# Shaping a helical minibinder against a DUF2141 protein

The surface this binder covers is made mostly of loops. It belongs to a DUF2141 domain-containing protein from Bacteroidota, and it mixes exposed phenylalanines, leucines and isoleucines with a few polar side chains. The 85-residue minibinder lays its second and third helices across it.

Target sequence: MKNNKMLTPIITAFICLFSLSAKTQVFEIEISDIRINKGEVKVAIFNSEKDWLENPYRTLTFDSTEKSKVISFDIPYGIYAVSIYQDTNGNDELDTNFLGIPKEPIAFGNNYKPFGKPDFKSAAIEFRSNYKIPVLKLYTIL

Starting binder: NSEEVKEKARSFAKKLSPKERKEFYKDLRTFRKKERKRRAEEGEGKVDEEEIERALLDFIDFYQELFEEAKSESSEEEEEEEEEQ

Every structure and outcome here is computed, and no affinity has been measured. Each variant is built on, and compared with, the reference, meaning the best design so far. Residues numbered 97 and above are the target's, and all lower numbers are the binder's.

## R38E + F59E + F62L

In the starting binder, Arg38 hydrogen-bonds to the target's Thr140 backbone, Phe59 rests on Leu142, and Phe62 lies against Ile101, Phe115 and Gly116. Carrying these changes, the modelled complex appears less stable than the reference.

Both glutamates only graze the target, and Leu62 keeps just Phe115. Lost aromatic coverage is a plausible cause, though the three effects cannot be separated.

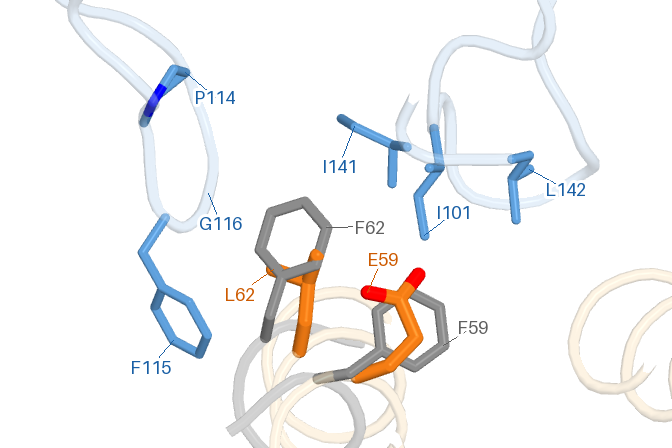
F62L and F59E near Ile101, Phe115 and Leu142, with old side chains in gray, new ones in orange and target residues in blue. Dashes in these pictures mark polar contacts in a single prediction; the text goes by what most predictions agree on, which may be fewer bonds.

## K34H + L66F + E73I

Lys34 touches Thr140 and Leu142, hydrogen-bonding to both. Leu66 meets Leu99 and Ile101, and Glu73 forms a salt bridge with Lys117. As a result of these changes, predicted affinity is lost.

His34 retains only the bond to the Leu142 backbone, and Ile73 has no lasting contact. Phe66 adds Gly116, which perhaps cannot repay the missing polar interactions.

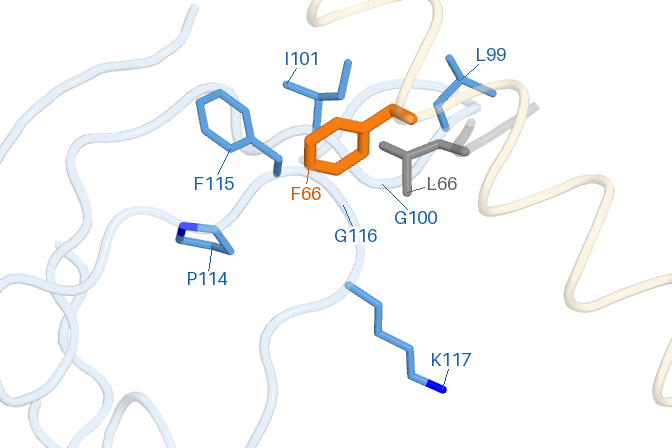
L66F beside the target's Leu99, Ile101 and Gly116.

## K34W + L66F + F67V

Lys34 and Leu66 change again, now with Phe67, which sits on Leu99. Per the model, this combination probably lowers affinity sharply.

Trp34 holds Leu142 but gives up Thr140, Phe66 spreads onto Gly100 and Gly116, and Val67 still reaches Leu99. Much of the interface survives, so the contacts do not explain the size of the drop.

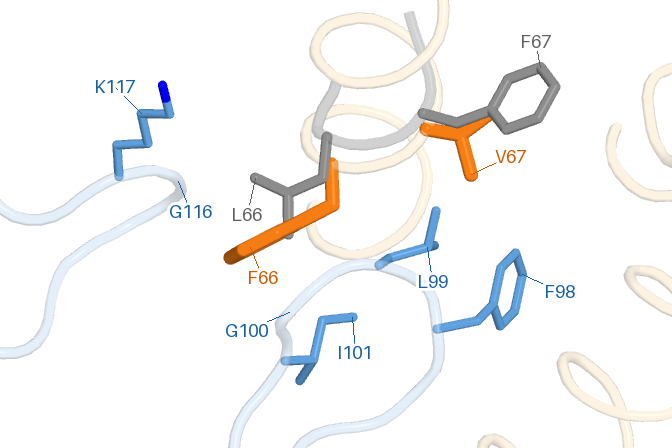
L66F and F67V around the target's Phe98, Leu99 and Ile101.

## E20I + E23R + E69D

The binder's Glu20 and Glu23 both lean on Phe98, while Glu69 lies against Lys117. With all three replaced, the computed complex appears far less stable.

The model cannot place this binder with confidence, so there are no new contacts to read. Reversing the charge at 23, near the target's Lys103, is one untested suspect.

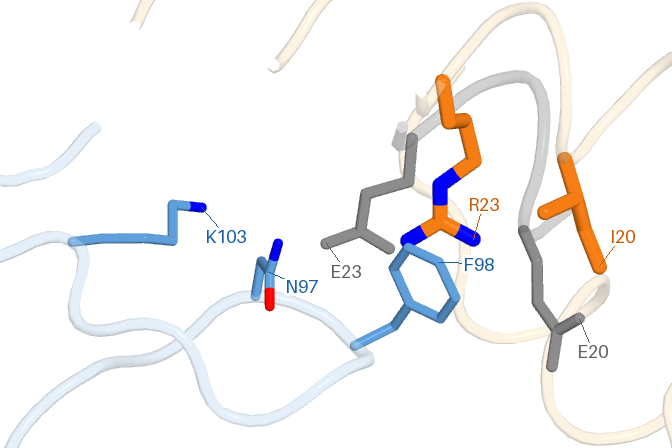
E23R and E20I near the target's Asn97, Phe98 and Lys103.

## D27V

Asp27, on the second helix, hydrogen-bonds to the target's Asn97 and touches Leu142. With valine here, much of the predicted affinity is lost.

No reliable binding arrangement emerges. Valine's side chain cannot hydrogen-bond, which suggests that the link to Asn97 helps seat the helix.

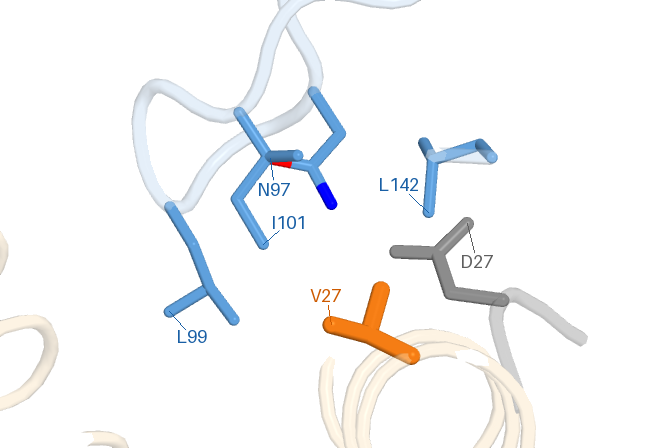
D27V with the target's Asn97, Ile101 and Leu142.

## E20D

This change shortens Glu20, a neighbor of the target's Phe98, by one carbon. The model suggests that it lowers affinity.

Asp20 keeps both the charge and the contact, leaving no obvious explanation. Aspartate's lower preference for helices could contribute.

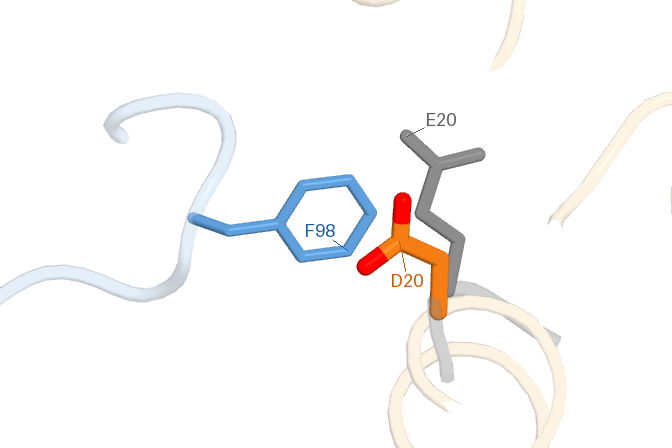
E20D next to the target's Phe98.

## K34N

Lys34 lies along Thr140 and Leu142, bonding to the former and to the latter's backbone. Carrying K34N alone, the predicted complex appears more stable, and this variant becomes the reference.

Asn34 keeps the Thr140 hydrogen bond, lets go of Leu142 and bonds to the backbone of Ile141. A short amide can both donate and accept hydrogen bonds, and it probably fits this stretch with less flexibility to give up than lysine.

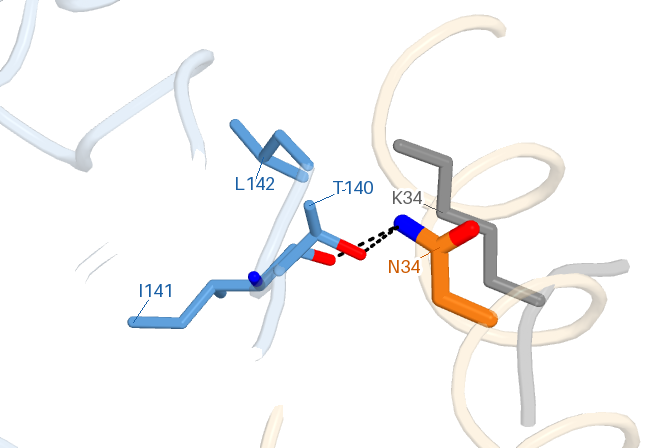
K34N alongside the target's Thr140, Ile141 and Leu142.

## D27W

Tryptophan replaces the binder's Asp27, the partner of Asn97 and Leu142. Predicted affinity falls steeply as a result.

The binder's position becomes uncertain. The ring may crowd the site, but the much smaller valine fares similarly, pointing to the missing carboxylate as the shared cause.

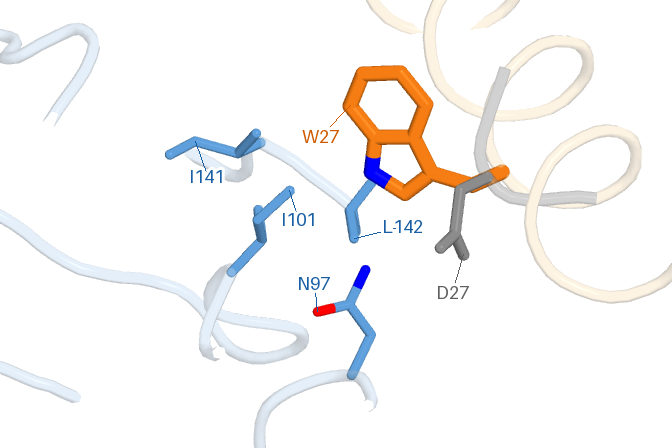
D27W laid onto the earlier design's pose, near the target's Asn97 and Leu142.

## L66Q

Leu66, on the third helix, contacts the target's Leu99 and Ile101. Per the model, glutamine here probably weakens binding.

Gln66 touches only Leu99, and a new salt bridge elsewhere, from Glu41 to Lys137, does not make up the difference. A polar amide likely sits poorly against this greasy patch.

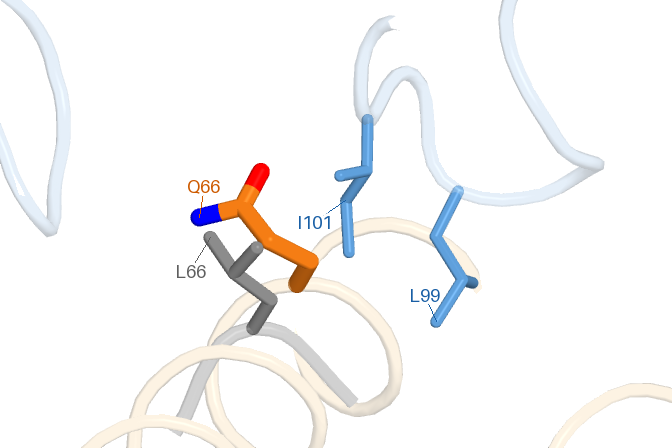
L66Q facing the target's Leu99 and Ile101.

## Y63F + F67L

Tyr63 hydrogen-bonds to Asn97 and nestles against Phe98, Leu99 and Ile101, while Phe67 touches Leu99. Carrying this pair, the modelled complex looks less stable.

Phe63 keeps the nonpolar contacts but has no hydroxyl for Asn97, and Leu67 stays on Leu99. Either the missing hydroxyl or the lost ring at 67 could be responsible.

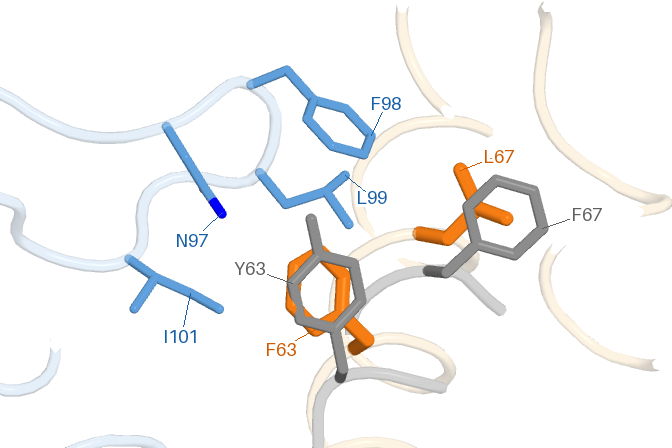
Y63F and F67L by the target's Asn97, Phe98, Leu99 and Ile101.

## A70S

The binder's Ala70 only brushes Leu99. With serine in its place, predicted affinity is essentially neither gained nor lost, and the reference stands.

Ser70 makes the same glancing contact. Both side chains seem too short to engage the target much.

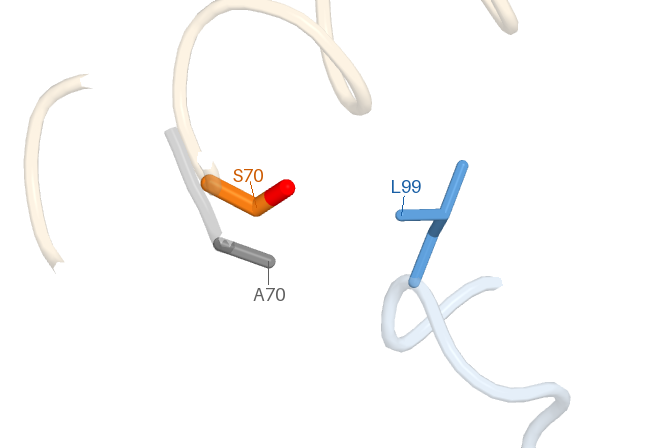
A70S near the target's Leu99.

## E23G + D27G + N34L

Glu23 touches Phe98, Asp27 meets Asn97 and Leu142, and Asn34 bonds to Thr140 and Ile141. According to the model, replacing all three probably cuts affinity severely.

No dependable pose is found. The changes remove hydrogen-bonding groups at both 27 and 34, and the glycines may also loosen the helix.

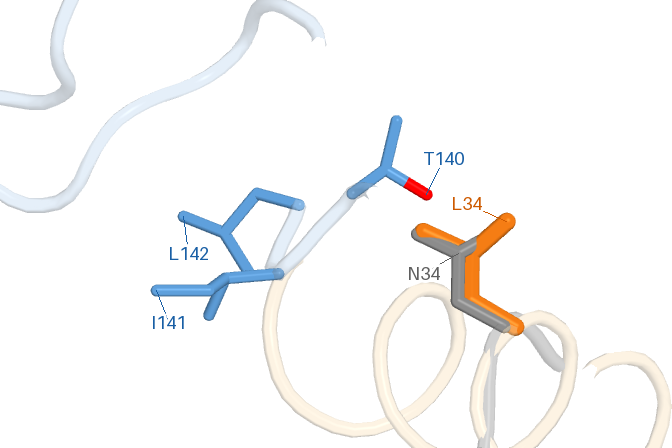
N34L laid onto the earlier design's pose, beside the target's Thr140, Ile141 and Leu142.

## D27M

Methionine, long and flexible, takes over from Asp27 beside the target's Asn97 and Leu142. The resulting computed complex appears far less stable.

The model settles on no trustworthy placement. Three differently shaped hydrophobic residues have now had this effect on their own, so the site seems to need aspartate's chemistry.

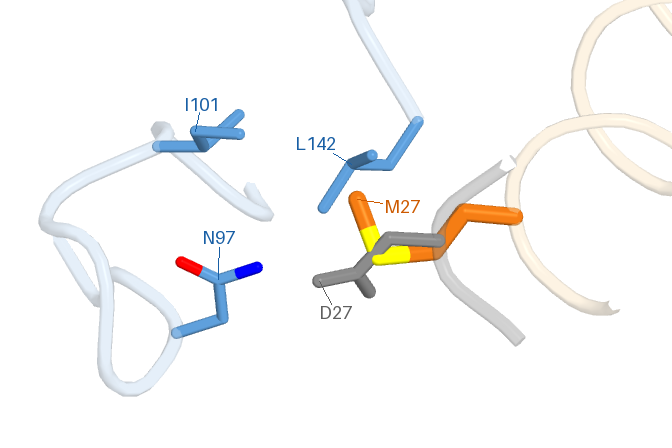
D27M among the target's Asn97, Ile101 and Leu142.

## Y63V

The binder's Tyr63 spans Asn97, Phe98, Leu99 and Ile101. As a result of Y63V, predicted affinity declines.

Val63 reaches only Leu99. It is probably too short to cover the loop as tyrosine does.

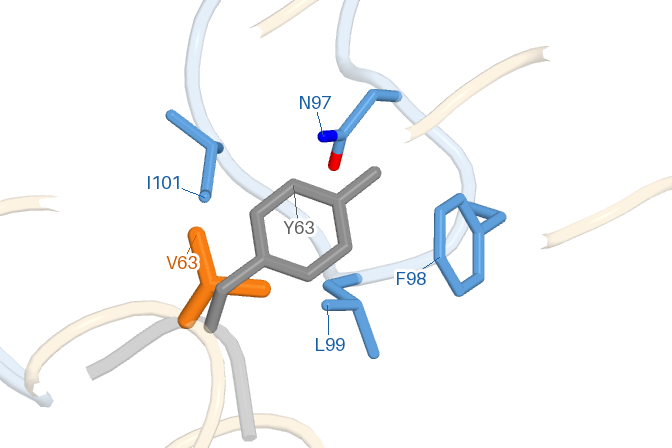
Y63V opposite the target's Asn97, Phe98, Leu99 and Ile101.

## F62W + A70W

Phe62 covers Ile101, Phe115 and Gly116, whereas Ala70 hardly reaches Leu99. Per the model, the two tryptophans probably boost affinity, and both carry into the new reference.

Trp62 adds Ile141 to its partners, and Trp70 lies on Phe98 and Leu99. Elsewhere, Arg38 meets Lys113, Glu20 and Tyr63 leave Phe98, and Tyr63 loses its bond to Asn97. Broader coverage of hydrophobic surface likely outweighs those losses, though neither tryptophan is tested alone.

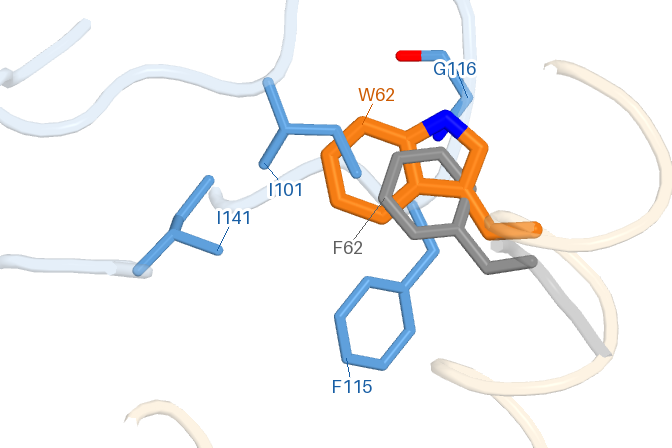
F62W against the target's Ile101, Phe115, Gly116 and Ile141.

## E23Q + D27M + W62V

Glu23 began beside Phe98, Asp27 bonds to Asn97, and Trp62 bridges Ile101, Phe115, Gly116 and Ile141. Carrying these changes, the predicted complex appears much less stable.

Gln23 touches Phe98, and Met27 meets Asn97 and Leu142 without a hydrogen bond. Val62 loses both isoleucines. D27M alone was costly in the earlier reference, and shrinking position 62 may add to the penalty.

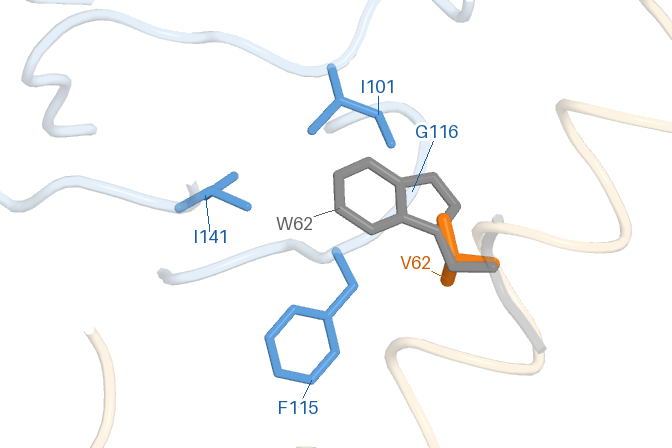
W62V near the target's Ile101, Phe115, Gly116 and Ile141.

## L16M + E44N + L66A

Leu16 and Glu44 sit in binder loops with no persistent target contact, while Leu66 touches Leu99 and Ile101. With these changes, predicted affinity is gained, and all three join the reference.

Met16 and Asn44 still make no lasting contact. Ala66 keeps only Leu99, and Trp62 now reaches Pro102. A small nonpolar residue one helical turn away may give the tryptophan room without introducing glutamine's polarity, but the loop changes could also contribute.

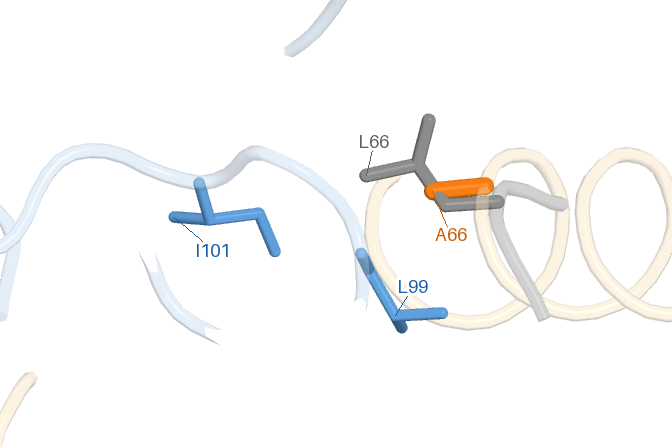
L66A beside the target's Leu99 and Ile101.

## F31I + D58S + E69S

In the reference, Phe31 touches Phe115 and Ile141, Asp58 lies against Phe115, and Glu69 forms a salt bridge with Lys117. The model indicates that this trio probably lowers affinity.

Ile31 and Ser58 stay on Phe115, but Ile31 loses Ile141 and Ser69 drops out of contact. Thinner packing and the broken salt bridge are both plausible causes.

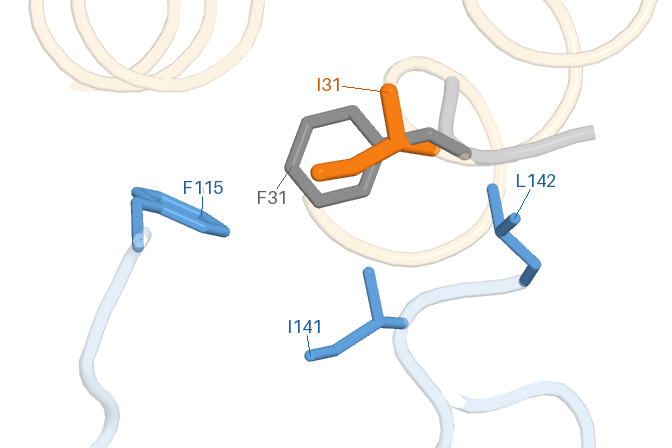
F31I with the target's Phe115, Ile141 and Leu142.

## F67Y

The binder's Phe67 now rests on both Phe98 and Leu99. Carrying F67Y, the modelled complex appears about as stable as the reference, which is retained.

Tyr67 keeps the same partners. The ring presumably does the work, with the hydroxyl adding little.

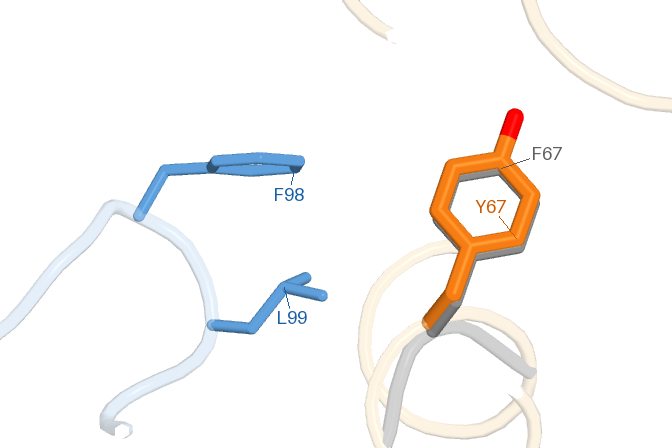
F67Y against the target's Phe98 and Leu99.

## What this target wants from a binder

The best design overall carries L16M + K34N + E44N + F62W + L66A + A70W. It is predicted to bind far better than the starting design, and its interface is modelled with confidence.

Final binder: NSEEVKEKARSFAKKMSPKERKEFYKDLRTFRKNERKRRAEEGNGKVDEEEIERALLDFIDWYQEAFEEWKSESSEEEEEEEEEQ

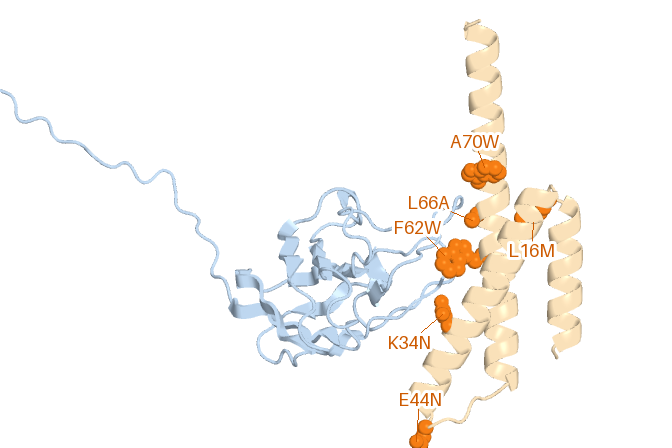
The whole final complex, with the target in pale blue, the binder in pale orange and side chains that differ from the start as orange spheres.

On the binder's second helix, the predictions favor short polar side chains at two places. Asp27 bonds to the target's Asn97, and every variant without it fares far worse. Asn34, the only improvement traced to a single change, bonds to the Ile141 backbone.

Across the hydrophobic loops, the predictions favor aromatic rings. Trp62 spans Ile101, Pro102, Phe115, Gly116 and Ile141, while Tyr63 covers Leu99 and Ile101. Trp70 and either phenylalanine or tyrosine at 67 cover Phe98 and Leu99. Phe31 and Phe59 complete the packing around Ile141, and Glu69 pairs with Lys117 at the edge. Between the rings, alanine suits position 66, although the evidence for it, as for the tryptophans and positions 31, 59 and 69, comes from grouped changes.

The predictions argue against hydrophobic residues at 27, aspartate at 20, glutamine at 66 and valine at 63. More tentatively, they discourage bulky residues at 34, phenylalanine at 66 and small side chains at 62.